Researcher: A histidine on a target loop meets a binder strand through both backbone and side-chain contacts, making it the landmark of this site. The target is a putative GNAT family acetyltransferase from Kribbella, possibly just one domain, and the minibinder has 64 residues.

Target: MSSEGQAAAAEDLIDNTGQGRFELCRDGELVGWLYYTHLRPNRYALQHTEVESSHQHQGVAGAMVRRVLDEIRSREGTITAICPFVVDYLSRTTTYADLIDGRHPGYSNRAAAESAARAKAGG

Starting binder: MIEKEADIKLKGKDYTLIVSFIKDSNGSYYPIFDMFDKDGNEEDPYENEEVEKIVAKLMYKFLQ

Backbone model:
């Protein structure tokens, strides 16, 4: 019942190079962010995913990751998966497996990504 | 992003290691590293425990 299919938000992905993040906007409102660092030769280290608090549990993070990966593919780039959410997303599909950087793939599973982050935060 | 360079020796040969420290979700750093021989040819650091130990030490010193 709570579907917004008819009012389908104008959903745009914006590359905010000044802040090093992709931004997902819905009807002009910033609803999600994915921080990255762009490295040589054309590698995107995907660091951290956030969703605006009032838009959580609406599939924003998954939609944003998908759009970001499609954009990086269109740029002929590769990814280093550091963000636990991105790592988990990649573990559930093979659609973007070819984008994973061969030399620096990042974490291989969510537990590794979360374990490394927790150990560092504890220290 | 912070980049550090170190000269290292592996199996009697000299290399240059370049490490980029990328901040993760919790403020910790993930190292991305590339290795070059003396002629500038890129070498695969390959799952080399010696290189990983060097990178870990560089990261620890950076955080001091």

Modeller: That histidine is H104. Nearby, the target's strands offer L39, T80 and Q47, and its loops present R40 and R103. All structures and outcomes here come from computation, and no affinity is measured.

Researcher: The first candidate is E3Q/I22F/K23R/L63F. Binder E3 forms a salt bridge with target R40, I22 lies against T37, L39, A45, Q47 and I82, K23 makes a backbone hydrogen bond to Q47, and L63 grazes K120. How would engagement change?

Modeller: It is predicted to weaken, and no reliable pose emerges. Losing the charge pair or crowding position 22 could be responsible, but the changes cannot be separated.

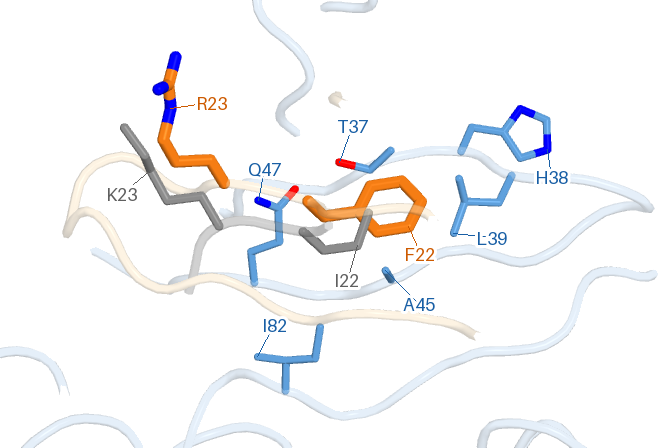
I22F and K23R on the earlier pose near target T37, A45 and Q47, with old side chains gray, new ones orange and target residues blue. These views use one predicted model apiece and draw its polar contacts as dashes; only those that persist from model to model count as bonds in the text.

Researcher: Binder S25 hydrogen-bonds to target H48 and the Q47 backbone, while S28 rests on K120. What does S25A/S28A do to binding?

Modeller: Nothing, roughly, by prediction. The placement is uncertain, so I cannot say what compensates for the missing hydroxyls. The starting design stays.

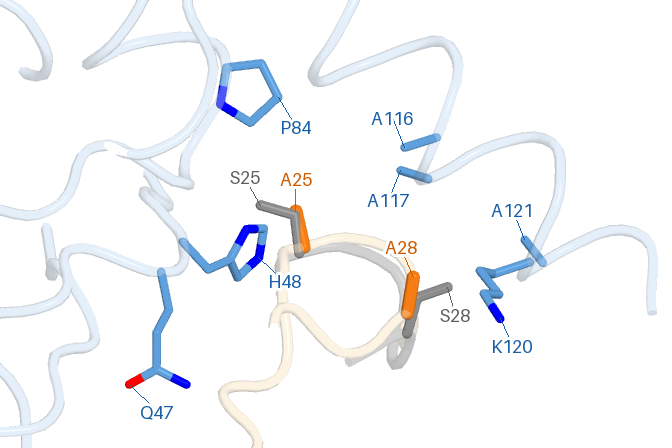
S25A and S28A near target Q47, H48 and K120.

Researcher: Binder Y30 covers target I82, G106 and Y107, and I32 touches L39, T80 and H104. Would Y30R/I32T bind more weakly or more strongly?

Modeller: More weakly, the prediction suggests, without a trustworthy pose. Charged and polar replacements probably suit this largely nonpolar patch poorly.

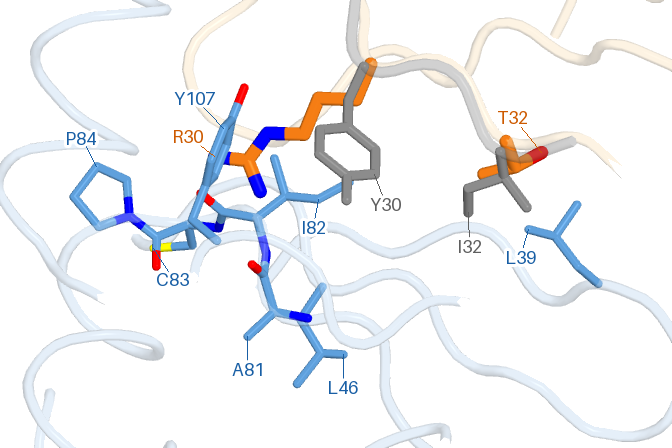
Y30R and I32T on the earlier pose near target L39, I82 and Y107.

Researcher: E3T/K11D replaces the binder's partner for target R40, plus a loop lysine with no stable contact. Does it at least match the starting design?

Modeller: No, it is predicted to fall short, and its position is unresolved. Threonine cannot keep the salt bridge, though the charge reversal at 11 may also matter.

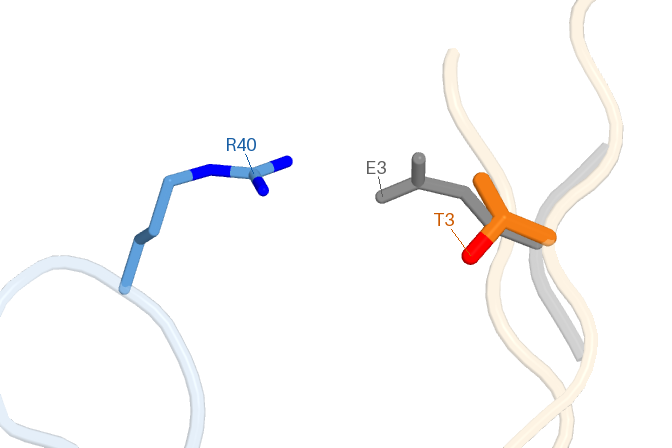
E3T on the earlier pose beside target R40.

Researcher: Binder S20 only brushes target L39. Is S20F likely to reinforce the interaction?

Modeller: Yes, greatly, in the prediction. The ring settles against L39, probably burying nonpolar surface that serine left open, and the gain comes even though binder D34 loses its hydrogen bond to H104. This becomes the best design so far.

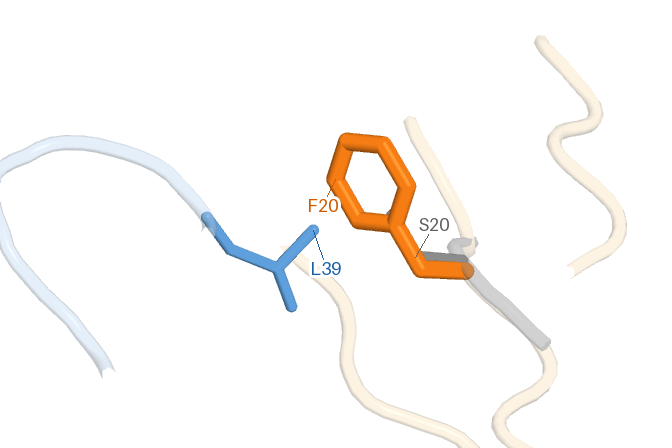
S20F beside target L39.

Researcher: Binder Y30 now contacts target T80, I82, G106 and Y107, with a hydrogen bond to the G106 backbone. F33 leans on H104 and bonds to it through the backbone. Does Y30F/F33V weaken or strengthen association?

Modeller: It strengthens the computed association, and both changes carry forward. F30 keeps the packing without the hydrogen bond, and V33 keeps only the backbone bond. Binder I32 also loses target R43, and D34 its salt bridge to R40. With only losses on view, the contacts do not explain the gain.

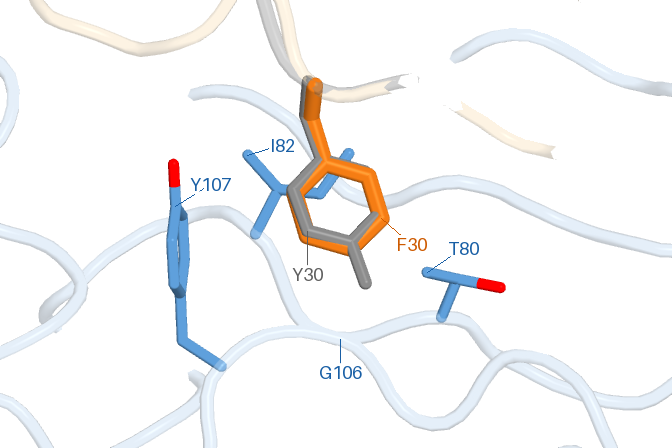
Y30F among target T80, I82, G106 and Y107.

Researcher: In E3A/I18E/I22L/E42D, binder E3 and I18 currently lack stable contacts. I22 meets target T37, A45, Q47 and I82, and E42 both packs and pairs with R103. What happens to engagement?

Modeller: It is predicted to weaken sharply. E18 pairs with R40 and hydrogen bonds appear elsewhere, but L22 loses A45, D42 keeps only its salt bridge, and binder M1, S25 and F30 lose contacts. The new polar links may not repay the looser fit.

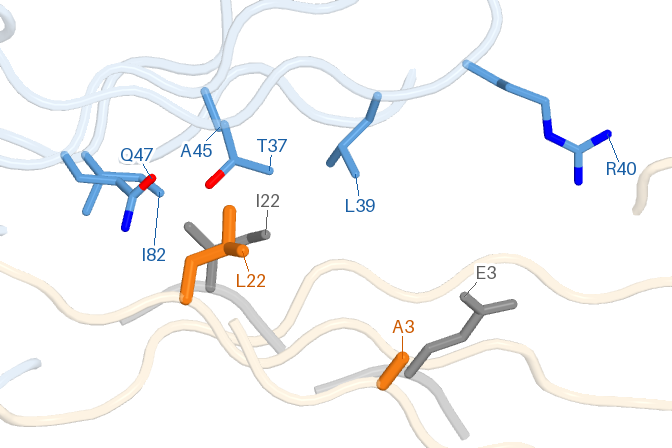
I22L and E3A near target T37, R40, A45 and Q47.

Researcher: Binder K23 holds target Q47 through its backbone. Your verdict on K23L?

Modeller: Neutral, as modelled. Leucine makes the same bond, which presumably needs no particular side chain. The best design so far keeps lysine.

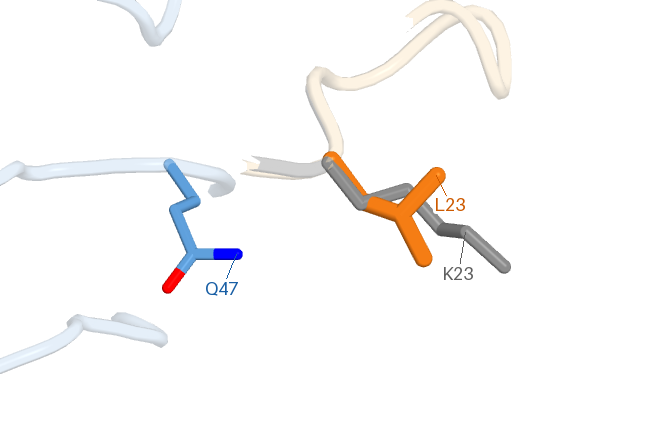
K23L beside target Q47.

Researcher: Binder V33 has its backbone bond to target H104, and binder E43 skims R103. Is V33A/E43T weaker or stronger?

Modeller: Much weaker, most likely, going by the prediction. Yet A33 keeps the bond, T43 gains a backbone bond to R103, and D34 regains H104. These contacts offer no explanation, although alanine might support the binder's strand less well.

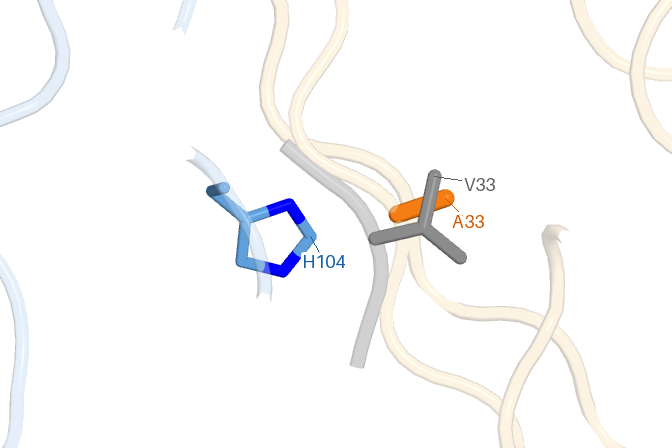
V33A beside target H104.

Researcher: Consider L10I/I22V/K23L/S28D. Binder L10 has no lasting contact, I22 sits on target T37, A45, Q47 and I82, K23 bonds to Q47, and S28 grazes A116 and K120. Does it equal the best design so far?

Modeller: Yes, and it is predicted to surpass it, so all four changes stay. V22 releases I82, L23 keeps the backbone bond, and I10 and D28 make no stable contact. Binder E3 pairs with R40 again, D34 bonds to H104, and Y46 bonds to the R103 backbone, while F30 leaves T80 and Y46 leaves H104. The smaller valine may let the binder reseat, but no single change can take credit.

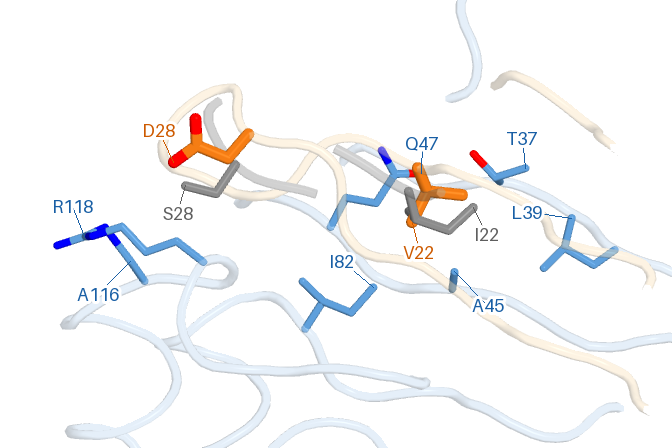
I22V and S28D near target T37, A45, Q47 and A116.

Researcher: Binder F20 lies on target L39 and R40, V22 on T37, A45 and Q47, N26 just reaches E114 and A116, and E42 pairs with R103. Would F20M/V22T/N26F/E42D reinforce the interaction?

Modeller: No, it is predicted to undermine it badly, leaving no dependable pose. Removing the ring and adding a hydroxyl at 22 could both spoil the nonpolar packing.

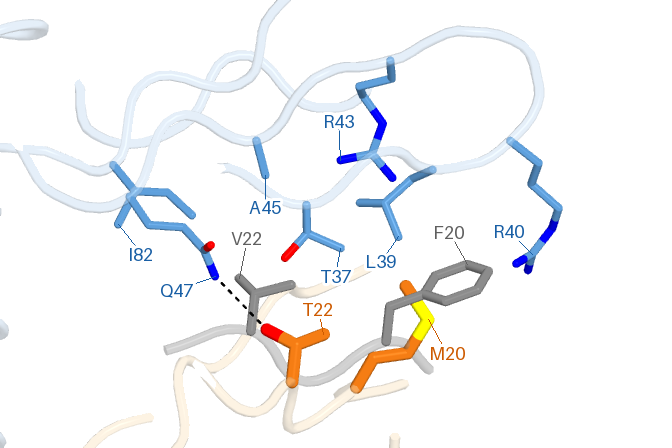
V22T and F20M near target T37, L39, R40 and A45.

Researcher: F20E/V22A/I32N/D44V alters those same contacts at 20 and 22, along with binder I32 on target L39, T80 and H104, and D44 at the fringe of R103. Does association weaken or strengthen?

Modeller: The computed association weakens greatly, with no convincing placement. The main nonpolar side chains become charged, smaller or polar together, which probably strips the interface of its core.

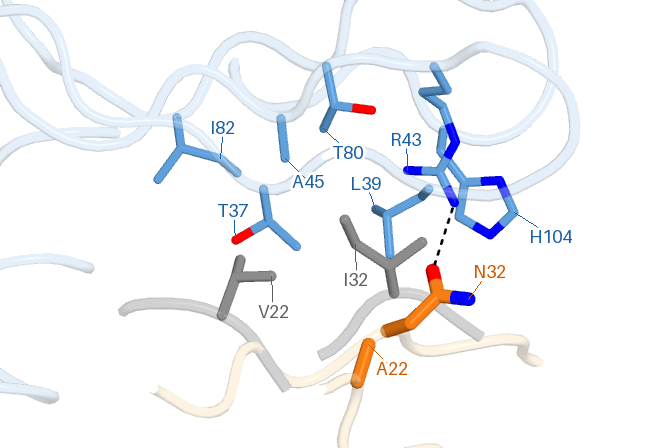
I32N and V22A near target L39, A45, T80 and H104.

Researcher: Binder N26 makes only glancing contact with target E114 and A116. How would N26R affect engagement?

Modeller: Predicted engagement is about unchanged. Arginine lies along E114 and hydrogen-bonds to its backbone, but at this edge the gain may be offset by immobilizing a flexible side chain. Asparagine stays.

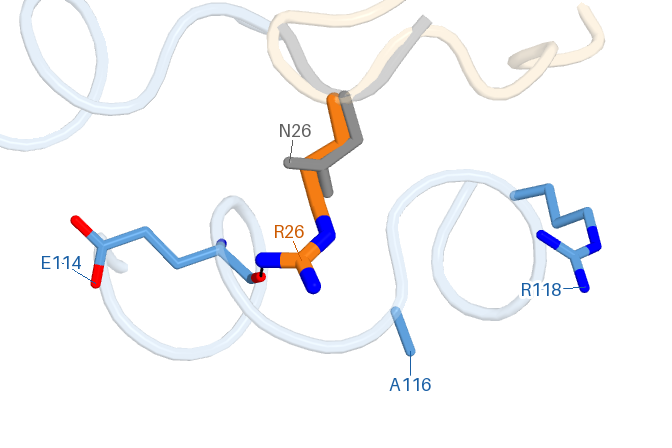
N26R near target E114, A116 and R118.

Researcher: Binder I18 brushes target R40, and K53, on the binder's helix, has no steady contact. A verdict on I18E/K53R?

Modeller: Decline, and the predicted drop is large. R53 stays uninvolved, while E18 forms a salt bridge with R40 and binder E3 loses its own. Y46 gains H104, but V22 leaves A45 and I32 leaves T80, suggesting a shifted fit.

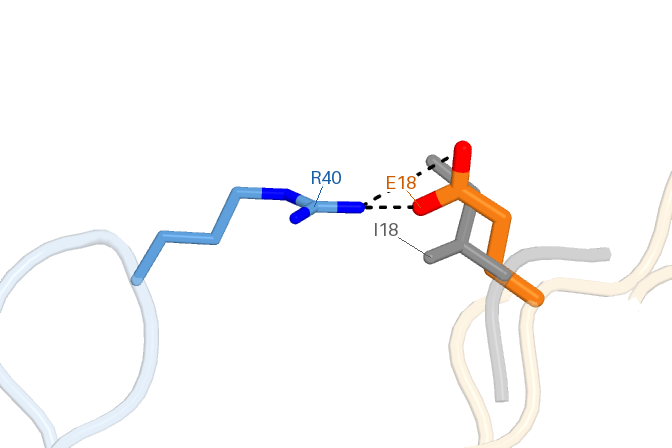
I18E beside target R40.

Researcher: And I18E alone, replacing that light touch on target R40: weaker or stronger than the best design so far?

Modeller: Far weaker, by prediction, so K53R is not needed for the drop. The same salt bridge forms and the same contacts vanish. Glutamate here may draw R40 into an arrangement that disturbs neighboring packing, or the binder's strand may need isoleucine. Every candidate containing I18E does much worse.

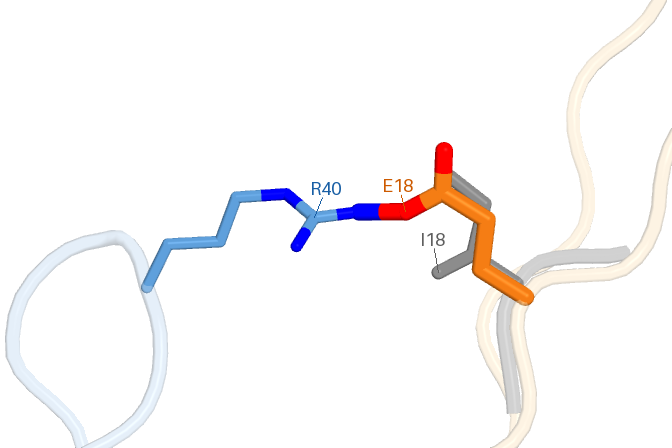
I18E as a lone change beside target R40.

Researcher: Binder S25 bonds to target Q47 and H48 and touches P84. F30 covers I82, G106, Y107 and G123, P31 skims K120 through G123, and V33 bonds to H104. Does S25M/F30W/P31E/V33T hold its own against the best design so far?

Modeller: No, it is predicted to fall far short, and no pose is credible. Bulkier residues may crowd the site, and losing proline may reshape the strand, but the cause remains open.

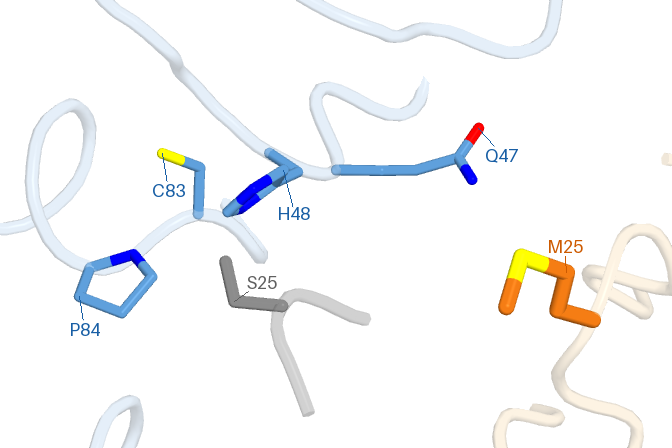
S25M on the earlier pose near target Q47, H48, C83 and P84.

Researcher: Which design is best overall?

Modeller: The one carrying L10I/S20F/I22V/K23L/S28D/Y30F/F33V. It is predicted to bind far better than the start, with a confidently modelled interface.

Final binder: MIEKEADIKIKGKDYTLIVFFVLDSNGDYFPIVDMFDKDGNEEDPYENEEVEKIVAKLMYKFLQ

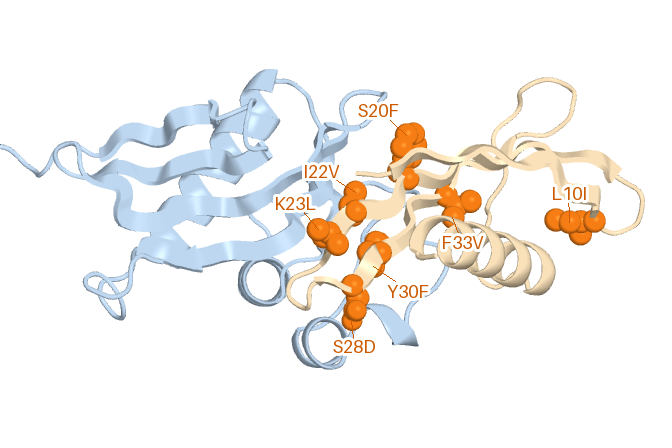
The final complex, with the target pale blue, the binder pale orange and side chains that differ from the start as orange spheres.

Researcher: What does this target want from a binder?

Modeller: The predictions favor nonpolar side chains on the binder's strands. The clearest case is phenylalanine at 20, against target L39 and R40. With less direct evidence, they favor compact valine at 22 over T37, A45 and Q47, phenylalanine at 30 against I82 and Y107, and isoleucine at 32 among L39, T80 and H104.

Backbone bonds run from binder 23 to target Q47 and from 33 to H104, with lysine or leucine acceptable at 23 and valine favored at 33. Around this core, binder E3, D34 and E42 pair with target R40, R43 and R103, S25 bonds to H48, and Y46 lies against R103. The loop at 25 and 26 tolerates some changes without benefiting.

The predictions argue against glutamate at 18 and, more tentatively, against polar replacements at 20, 22, 30 and 32. They also give little reason to chase an extra salt bridge or hydrogen bond at the expense of packing.